A leucine just short of the target's C terminus lay at the centre of this binding site, on a strand bordered by hydrophobic and basic side chains. The target was a DUF2493 domain-containing protein from pithoviruses, and the binder was a 118-residue nanobody. All structures and outcomes here were computed predictions, and none was tested in the laboratory.

Target sequence: MSRVLVCGDRNWSDRKFLEDYLDKINIDTLIQGDCSGADIMAKDYAERKKIACLSFPALWNEYGNRAGPIRNALMLEEGKPDFVVAFHDDMENSKGSKDMKNKAKKAGLPVVVASHERIYLA

Starting nanobody: EVQLVESGGGLVQPGGSLTLSCAASGFSVSPYIMAWYRQAPGKKRELVAGVEVDGRTEYMDSVKGRFTISRDNAKNSVYLQMNSLRAEDTAVYYCAASTPESFVFSYWGQGTLVTVSS

This is the structural model for those sequences.
Amino acid sequence: MSRVLVCGDRNWSDRKFLEDYLDKINIDTLIQGDCSGADIMAKDYAERKKIACLSFPALWNEYGNRAGPIRNALMLEEGKPDFVVAFHDDMENSKGSKDMKNKAKKAGLPVVVASHERIYLA
Amino acid sequence: EVQLVESGGGLVQPGGSLTLSCAASGFSVSPYIMAWYRQAPGKKRELVAGVEVDGRTEYMDSVKGRFTISRDNAKNSVYLQMNSLRAEDTAVYYCAASTPESFVFSYWGQGTLVTVSS
Repeated sequence: MSRVLVCGDRNWSDRKFLEDYLDKINIDTLIQGDCSGADIMAKDYAERKKIACLSFPALWNEYGNRAGPIRNALMLEEGKPDFVVAFHDDMENSKGSKDMKNKAKKAGLPVVVASHERIYLA
Repeated sequence: EVQLVESGGGLVQPGGSLTLSCAASGFSVSPYIMAWYRQAPGKKRELVAGVEVDGRTEYMDSVKGRFTISRDNAKNSVYLQMNSLRAEDTAVYYCAASTPESFVFSYWGQGTLVTVSS
């Protein structure tokens, strides 16, 4: 069973694509950052499937512009994922998803980009 | 039975080269994502390089330009060419396989030790 960190496009709208991907994984724990789009869809999925779900909301009032990066680090350190999947069709232009990718790669974790064009290792 | 067996590790001086091999038996590597991980003493195991089913490769930043992963589906094998080795590359290197849809590495080798030392 796997601990899966889900991130991605805050405007991700294709629920079926995301759920079809997650259905292929024997998920022990789903980890997400409580953002709109991919994160909330993954949270809803975990609730419906009765999968343990860890939420890491960014603390904007406490940290301002640093809240996102701090939250991403906590997701890796405390969430202890086995890998990261980012649901995104334009990964190169997303600061938040790139921040998570860079941190996860430095931690030695696989980063998967799940895009409509293809699913690939980043 | 399903096995991944690494070979080619050893002692090498800084700046040197080694080629690691990973031979699979009991299953075909062809439909799998293949990867090399490493684990240094006291550190977490980390992904070094991956090669996808279509041959596309990805590397951790510190090895880009120095290491090359490749697959040979006809020989049911995966390789890691390591050049310009540094002391920090010292680790046990593991071959691993995952399905393309999950990226969960379910098959692992026993590891081969690479020591980079004067």

Numbering runs sequentially along each chain, with no antibody scheme applied. In the starting model, the nanobody's CDR2 and CDR3 loops met around target Leu121, while its framework rested against target Gly108 and Pro110. Each candidate was made from, and compared with, the best design up to that point, called the parent sequence.

## Candidate 1: two charge reversals

With p.Glu52Lys/p.Arg56Asp, the nanobody became a far poorer predicted binder. Binder Glu52 had rested against target Tyr120, and both it and binder Arg56 had hydrogen-bonded to the backbone of target Leu121. Aspartate might have relieved the repulsion between Arg56 and target Arg118, but the model found no reliable binding arrangement, and neither swap could be blamed alone.

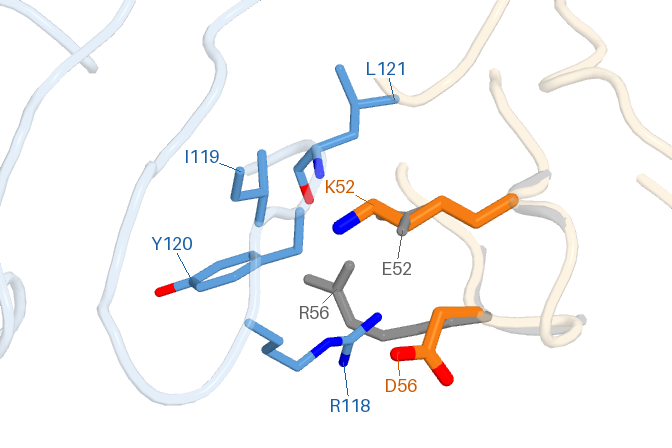
The p.Glu52Lys/p.Arg56Asp variant is laid onto the parent's pose, with old side chains gray, new ones orange, and target Arg118, Ile119, Tyr120 and Leu121 blue. Throughout, dashed lines are the polar contacts of just the one model drawn; only those that persist from model to model count as bonds in the text.

## Candidate 2: neutral residues in CDR2

The swaps p.Glu52Gln/p.Arg56Ser made binding much less likely, by the model. Glutamine and serine can both form hydrogen bonds, yet the nanobody could no longer be placed with confidence. Polarity alone at these two positions was apparently not enough to hold the target's terminal strand.

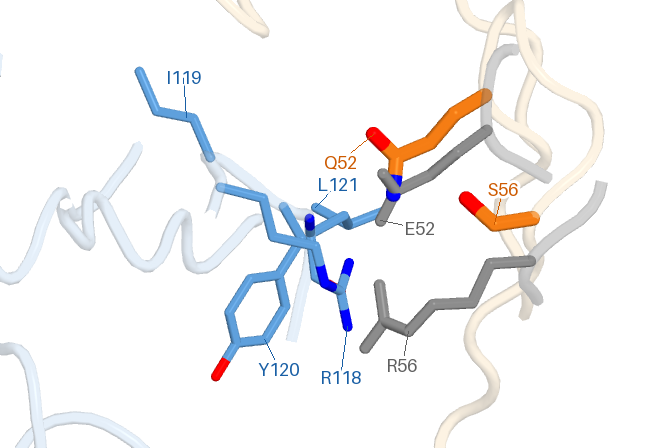
The swaps p.Glu52Gln/p.Arg56Ser appear beside target Arg118 through Leu121.

## Candidate 3: positions 54 and 58

The modelled interface deteriorated sharply with p.Asp54Glu/p.Glu58Phe. In CDR2, Asp54 had made no lasting contact, whereas Glu58 had formed a salt bridge with target Lys105 and leaned on target Leu121 and Ala122. No dependable complex emerged. Losing the salt bridge was a plausible cause, though the paired swaps left this unproven.

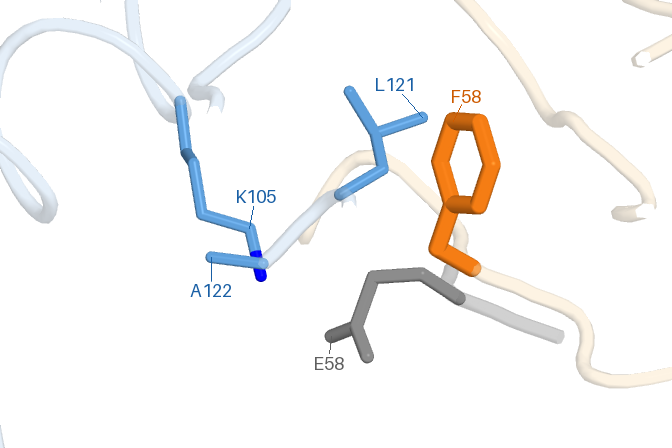
The swap p.Glu58Phe is shown with target Lys105, Leu121 and Ala122.

## Candidate 4: aspartate at 52

On its own, p.Glu52Asp gave a poorer predicted binder. Aspartate kept the charge but held neither the contact with target Tyr120 nor the hydrogen bond to target Leu121. Being one methylene shorter, it probably could not reach them.

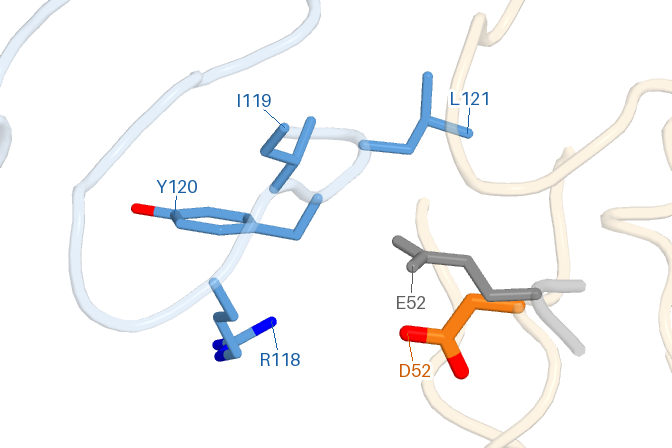
Target Arg118 through Leu121 are drawn around p.Glu52Asp.

## Candidate 5: tryptophan at 50

The model judged p.Gly50Trp far less likely to bind. Gly50, in CDR2, had only grazed target Leu121, and with tryptophan there the nanobody had no convincing placement. The large ring may have occupied space that the target's leucine needed.

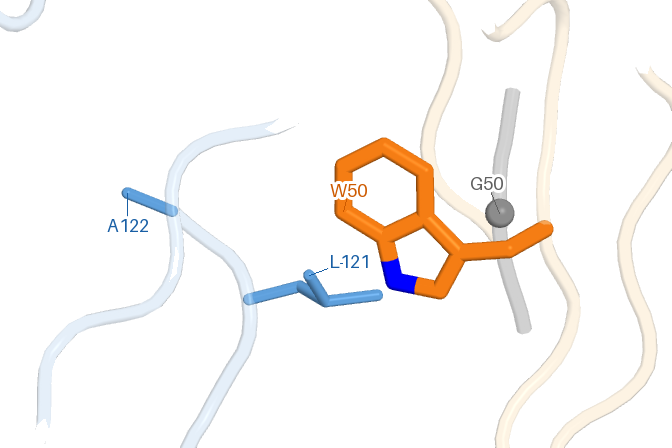
The swap p.Gly50Trp is shown near target Leu121 and Ala122.

## Candidate 6: alanine at 52

A much poorer predicted binder resulted from p.Glu52Ala. A methyl group cannot reproduce glutamate's hydrogen bond to target Leu121 and offers little surface to target Tyr120, and the binding geometry became uncertain. Together with the aspartate result, this suggested a need for both length and a polar tip.

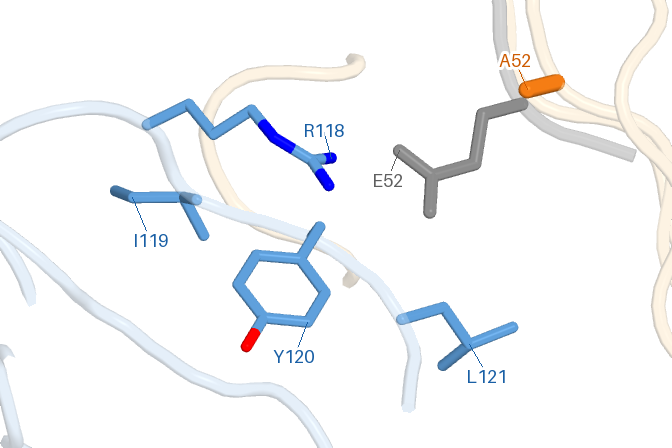
The swap p.Glu52Ala appears with target Arg118 through Leu121.

## Candidate 7: glycine at 103

After p.Phe103Gly, the modelled interface deteriorated severely. This CDR3 phenylalanine had nestled among target Val112, Ile119, Tyr120 and Leu121, and without it no trustworthy complex formed. Glycine presumably left that hydrophobic patch uncovered and may also have loosened the loop.

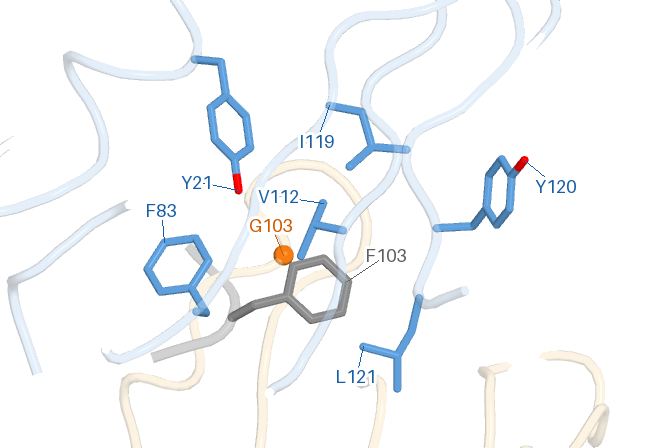
Target Tyr21, Phe83, Val112 and Ile119 through Leu121 surround p.Phe103Gly.

## Candidate 8: leucine at 50

The swap p.Gly50Leu left the nanobody far less likely to bind, by the model. As with tryptophan, the light touch on target Leu121 gave way to an uncertain placement. Both bulky replacements pointed to a shortage of room, and the starting design remained the parent sequence.

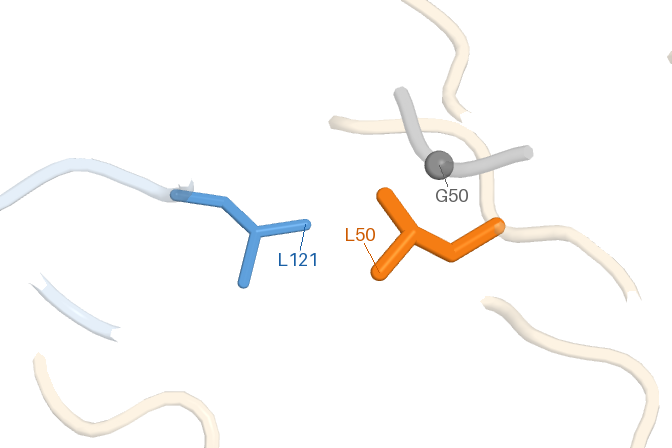
The swap p.Gly50Leu is drawn beside target Leu121.

## Candidate 9: histidine at 103

The modelled interface improved with p.Phe103His. Histidine kept the contacts with target Val112, Ile119, Tyr120 and Leu121 and added a hydrogen bond to the Ile119 backbone. Nearby, binder Arg56 settled against target Arg118. A flat ring bearing nitrogens seemed to suit a patch where hydrophobic side chains adjoined accessible backbone. His103 was carried forward.

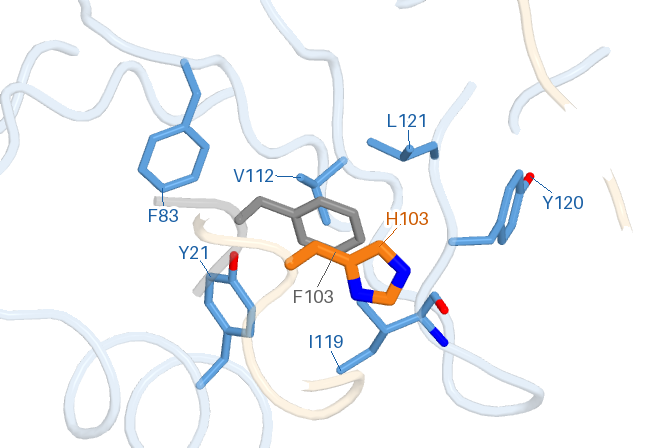
The swap p.Phe103His is shown among target Tyr21, Phe83, Val112 and Ile119 through Leu121.

## Candidate 10: threonine at 102

Introducing p.Ser102Thr produced a better predicted binder. This CDR3 position kept its backbone hydrogen bond to target Tyr21 and now also pressed against Tyr21 and Lys24 in the target's helix, although binder Glu101 lost contact with that lysine. Threonine's extra methyl group probably gave the closer fit. Thr102 joined the parent sequence.

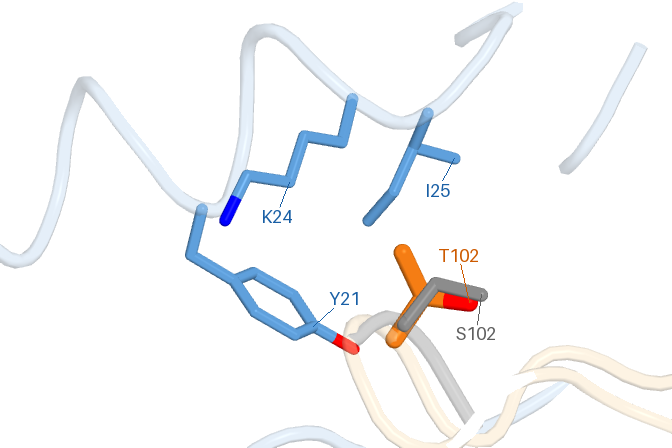
Target Tyr21, Lys24 and Ile25 are drawn with p.Ser102Thr.

## Candidate 11: threonine at 104

By the model, p.Val104Thr was less likely to bind. In the current parent sequence, CDR3 Val104 touched target Ile25 and Phe83, whereas threonine kept only Phe83. The two side chains have similar shapes, so the likely cost was a hydroxyl group in a hydrophobic spot.

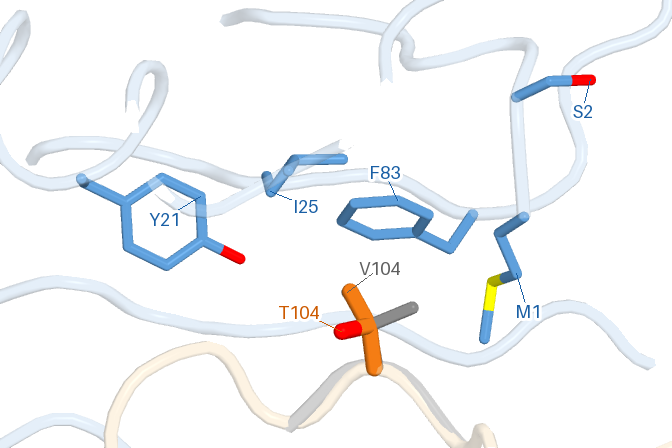
The swap p.Val104Thr appears with target Met1, Ser2, Tyr21, Ile25 and Phe83.

## Candidate 12: tyrosine at 58

With p.Glu58Tyr, the modelled interface deteriorated. Tyrosine lay against target Lys105, Leu121 and Ala122 but could not replace glutamate's salt bridge to the lysine. Charge pairing appeared to matter more here than added surface, in keeping with the earlier candidate that carried phenylalanine.

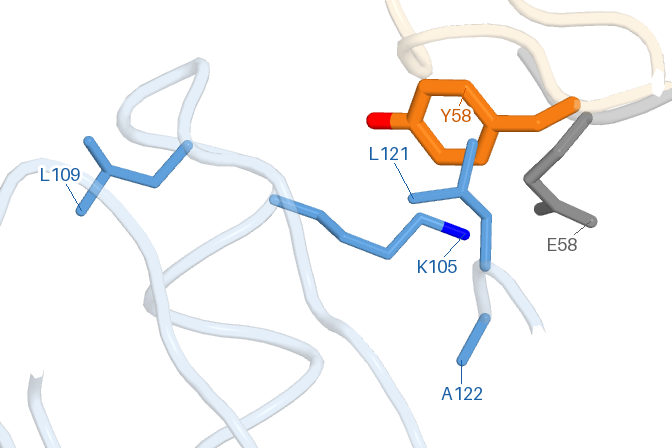
Target Lys105, Leu109, Leu121 and Ala122 are shown around p.Glu58Tyr.

## Candidate 13: isoleucine at 104

The swap p.Val104Ile yielded a poorer predicted binder. Isoleucine met target Ile25 and Phe83 just as valine had, so the contacts did not explain the result. Taken with threonine, it hinted that this position was sensitive to size as well as polarity.

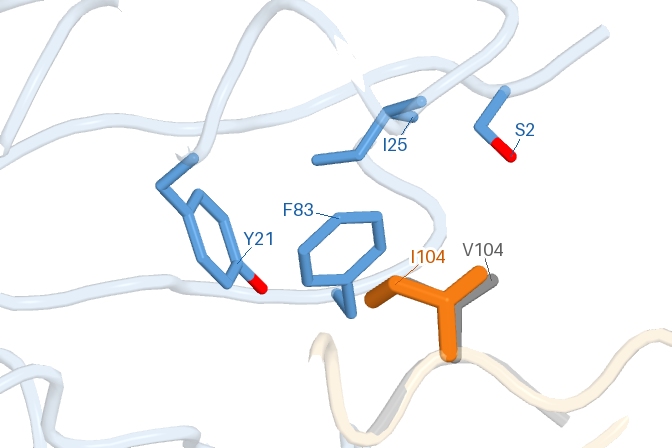
The swap p.Val104Ile is drawn with target Ser2, Tyr21, Ile25 and Phe83.

## Candidate 14: leucine at 33

The modelled interface was about as good with p.Ile33Leu as without it. In CDR1, Ile33 had only brushed target Leu121. Leucine made fuller contact, and binder Glu58 also came against Leu121. This extra packing brought no clear benefit, and the swap was not kept.

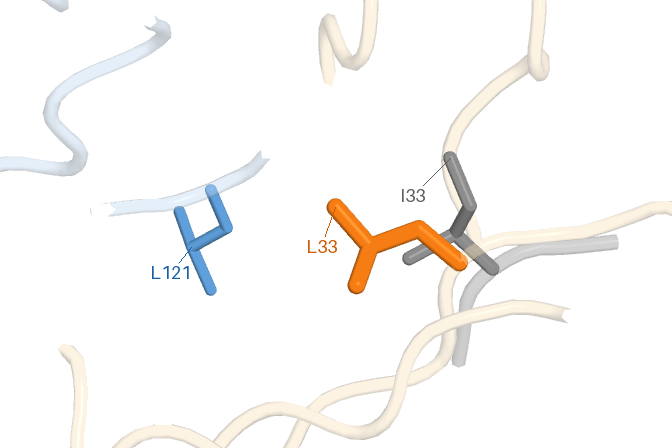
Target Leu121 is shown beside p.Ile33Leu.

## Candidate 15: positions 33 and 102

The pair p.Ile33Val/p.Thr102Asn was about as likely to bind as the parent sequence, by the model. Binder Val33 still skimmed target Leu121. Binder Asn102 kept the interactions with target Tyr21 but traded packing against target Lys24 for a hydrogen bond to its backbone. Binder Glu101 regained contact with that lysine, while binder His103 lost its hydrogen bond to target Ile119. Gains and losses may have cancelled, and the parent sequence stayed.

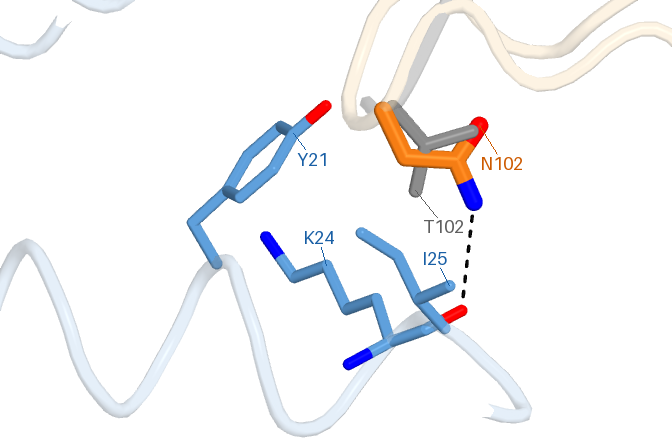
The swap p.Thr102Asn appears with target Tyr21, Lys24 and Ile25.

## Candidate 16: valine at 33

Alone, p.Ile33Val made a better predicted binder. Valine remained at the fringe of target Leu121, but binder Phe105 now reached that leucine, perhaps because the smaller side chain let CDR3 settle differently. The result implied that Asn102 had offset a benefit in the preceding candidate. Val33 was carried forward.

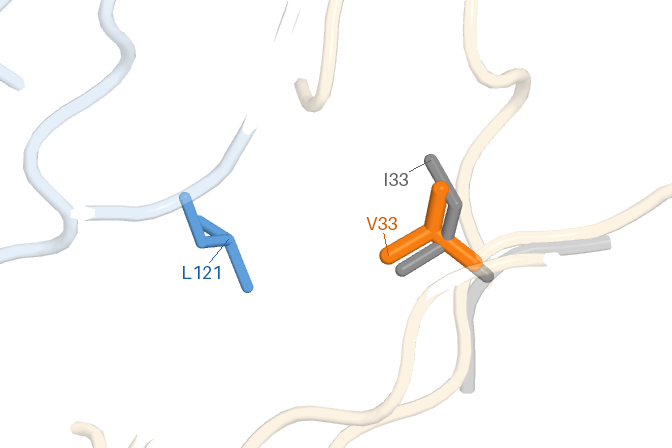
The swap p.Ile33Val is drawn next to target Leu121.

## Candidate 17: phenylalanine at 103

The modelled interface deteriorated with the reversion p.His103Phe. Both rings covered the same target residues, but binder Phe105 lost its contact with target Leu121. Histidine's hydrogen bond to target Ile119 was not evident in this parent sequence, so that bond was probably not its whole advantage. His103 stayed.

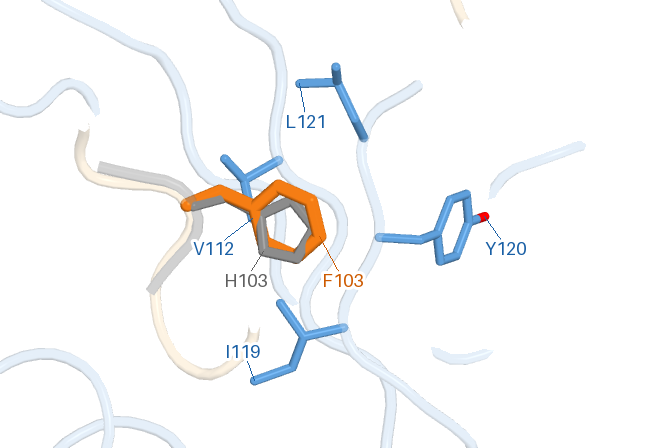
Target Val112, Ile119, Tyr120 and Leu121 surround p.His103Phe.

## Candidate 18: positions 98 and 106

The swaps p.Ser98Ala/p.Ser106Thr made the nanobody more likely to bind, by the model. Neither CDR3 position touched the target consistently before or after, and binder Tyr37 lost contact with target Pro110, so the contacts offered no explanation. An effect on loop shape was possible. Both swaps were kept, with neither credited separately.

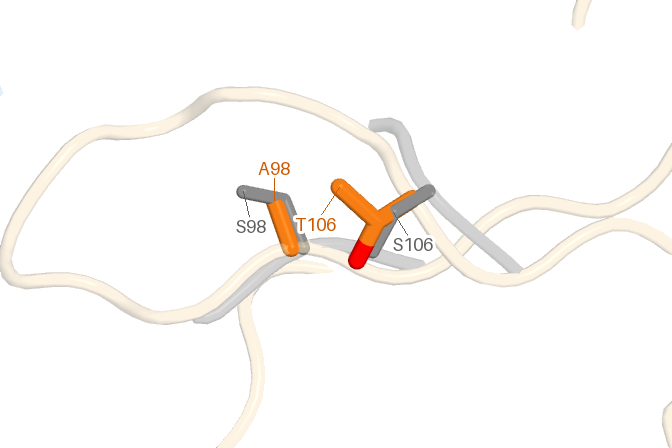
The swaps p.Ser98Ala/p.Ser106Thr are shown with no target residue near enough to draw.

## Candidate 19: positions 102 and 103

Combining p.Thr102Tyr/p.His103Met gave a far poorer predicted binder. Binder Tyr102 held target Tyr21 and Lys24 but lacked the contact that Thr102 by then made with target Ile25. Binder Met103 lost both the packing and the hydrogen bond at target Ile119. Binder Val104 also parted from Ile25, although framework Leu47 gained contact with target Leu121. The CDR3 tip seemed to fit less well, though either swap could have been responsible, and neither was kept.

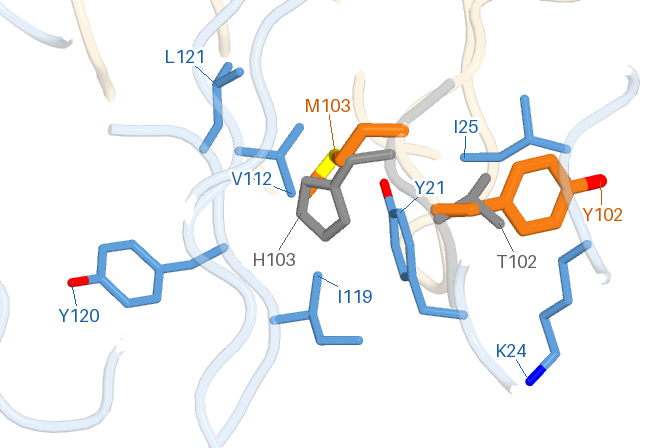
The swaps p.Thr102Tyr/p.His103Met appear with target Tyr21, Lys24, Ile25, Val112 and Ile119 through Leu121.

## The resulting design

Candidate 18 was the best of the series and a far better predicted binder than the start. It carried p.Ile33Val/p.Ser98Ala/p.Ser102Thr/p.Phe103His/p.Ser106Thr.

Final nanobody: EVQLVESGGGLVQPGGSLTLSCAASGFSVSPYVMAWYRQAPGKKRELVAGVEVDGRTEYMDSVKGRFTISRDNAKNSVYLQMNSLRAEDTAVYYCAAATPETHVFTYWGQGTLVTVSS

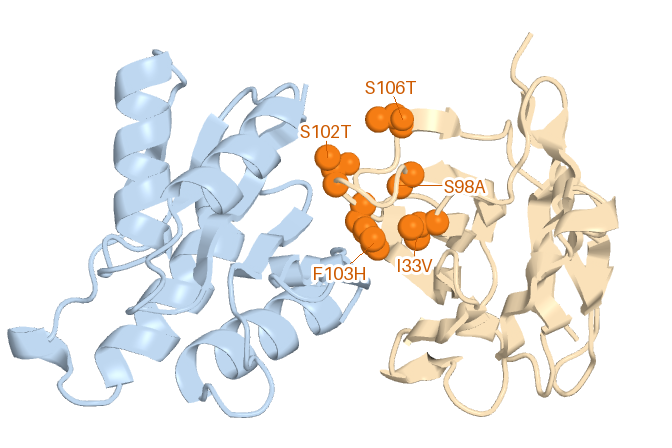
The whole final complex shows the target in pale blue and the binder in pale orange, with side chains that differ from the start as orange spheres.

The predictions favored a binder that held the target's terminal strand through both packing and hydrogen bonds to its backbone. In the nanobody, this meant a long, polar glutamate at 52 and a flat ring at 103, preferably histidine. Glutamate at 58 paired with target Lys105, while framework Glu46 and Leu47, never varied, met the target loop around Gly108. Compact branched residues were preferred elsewhere in the binder: threonine at 102 against the target helix, valine at 104 against target Ile25 and Phe83, and valine at 33 near target Leu121. Binder Ala98 and Thr106 were favored together, despite making no steady contact.

The predictions argued against bulk at binder position 50, a shorter side chain at 52, an aromatic in place of the acid at 58, loss of the ring at 103, and a larger or more polar residue at 104.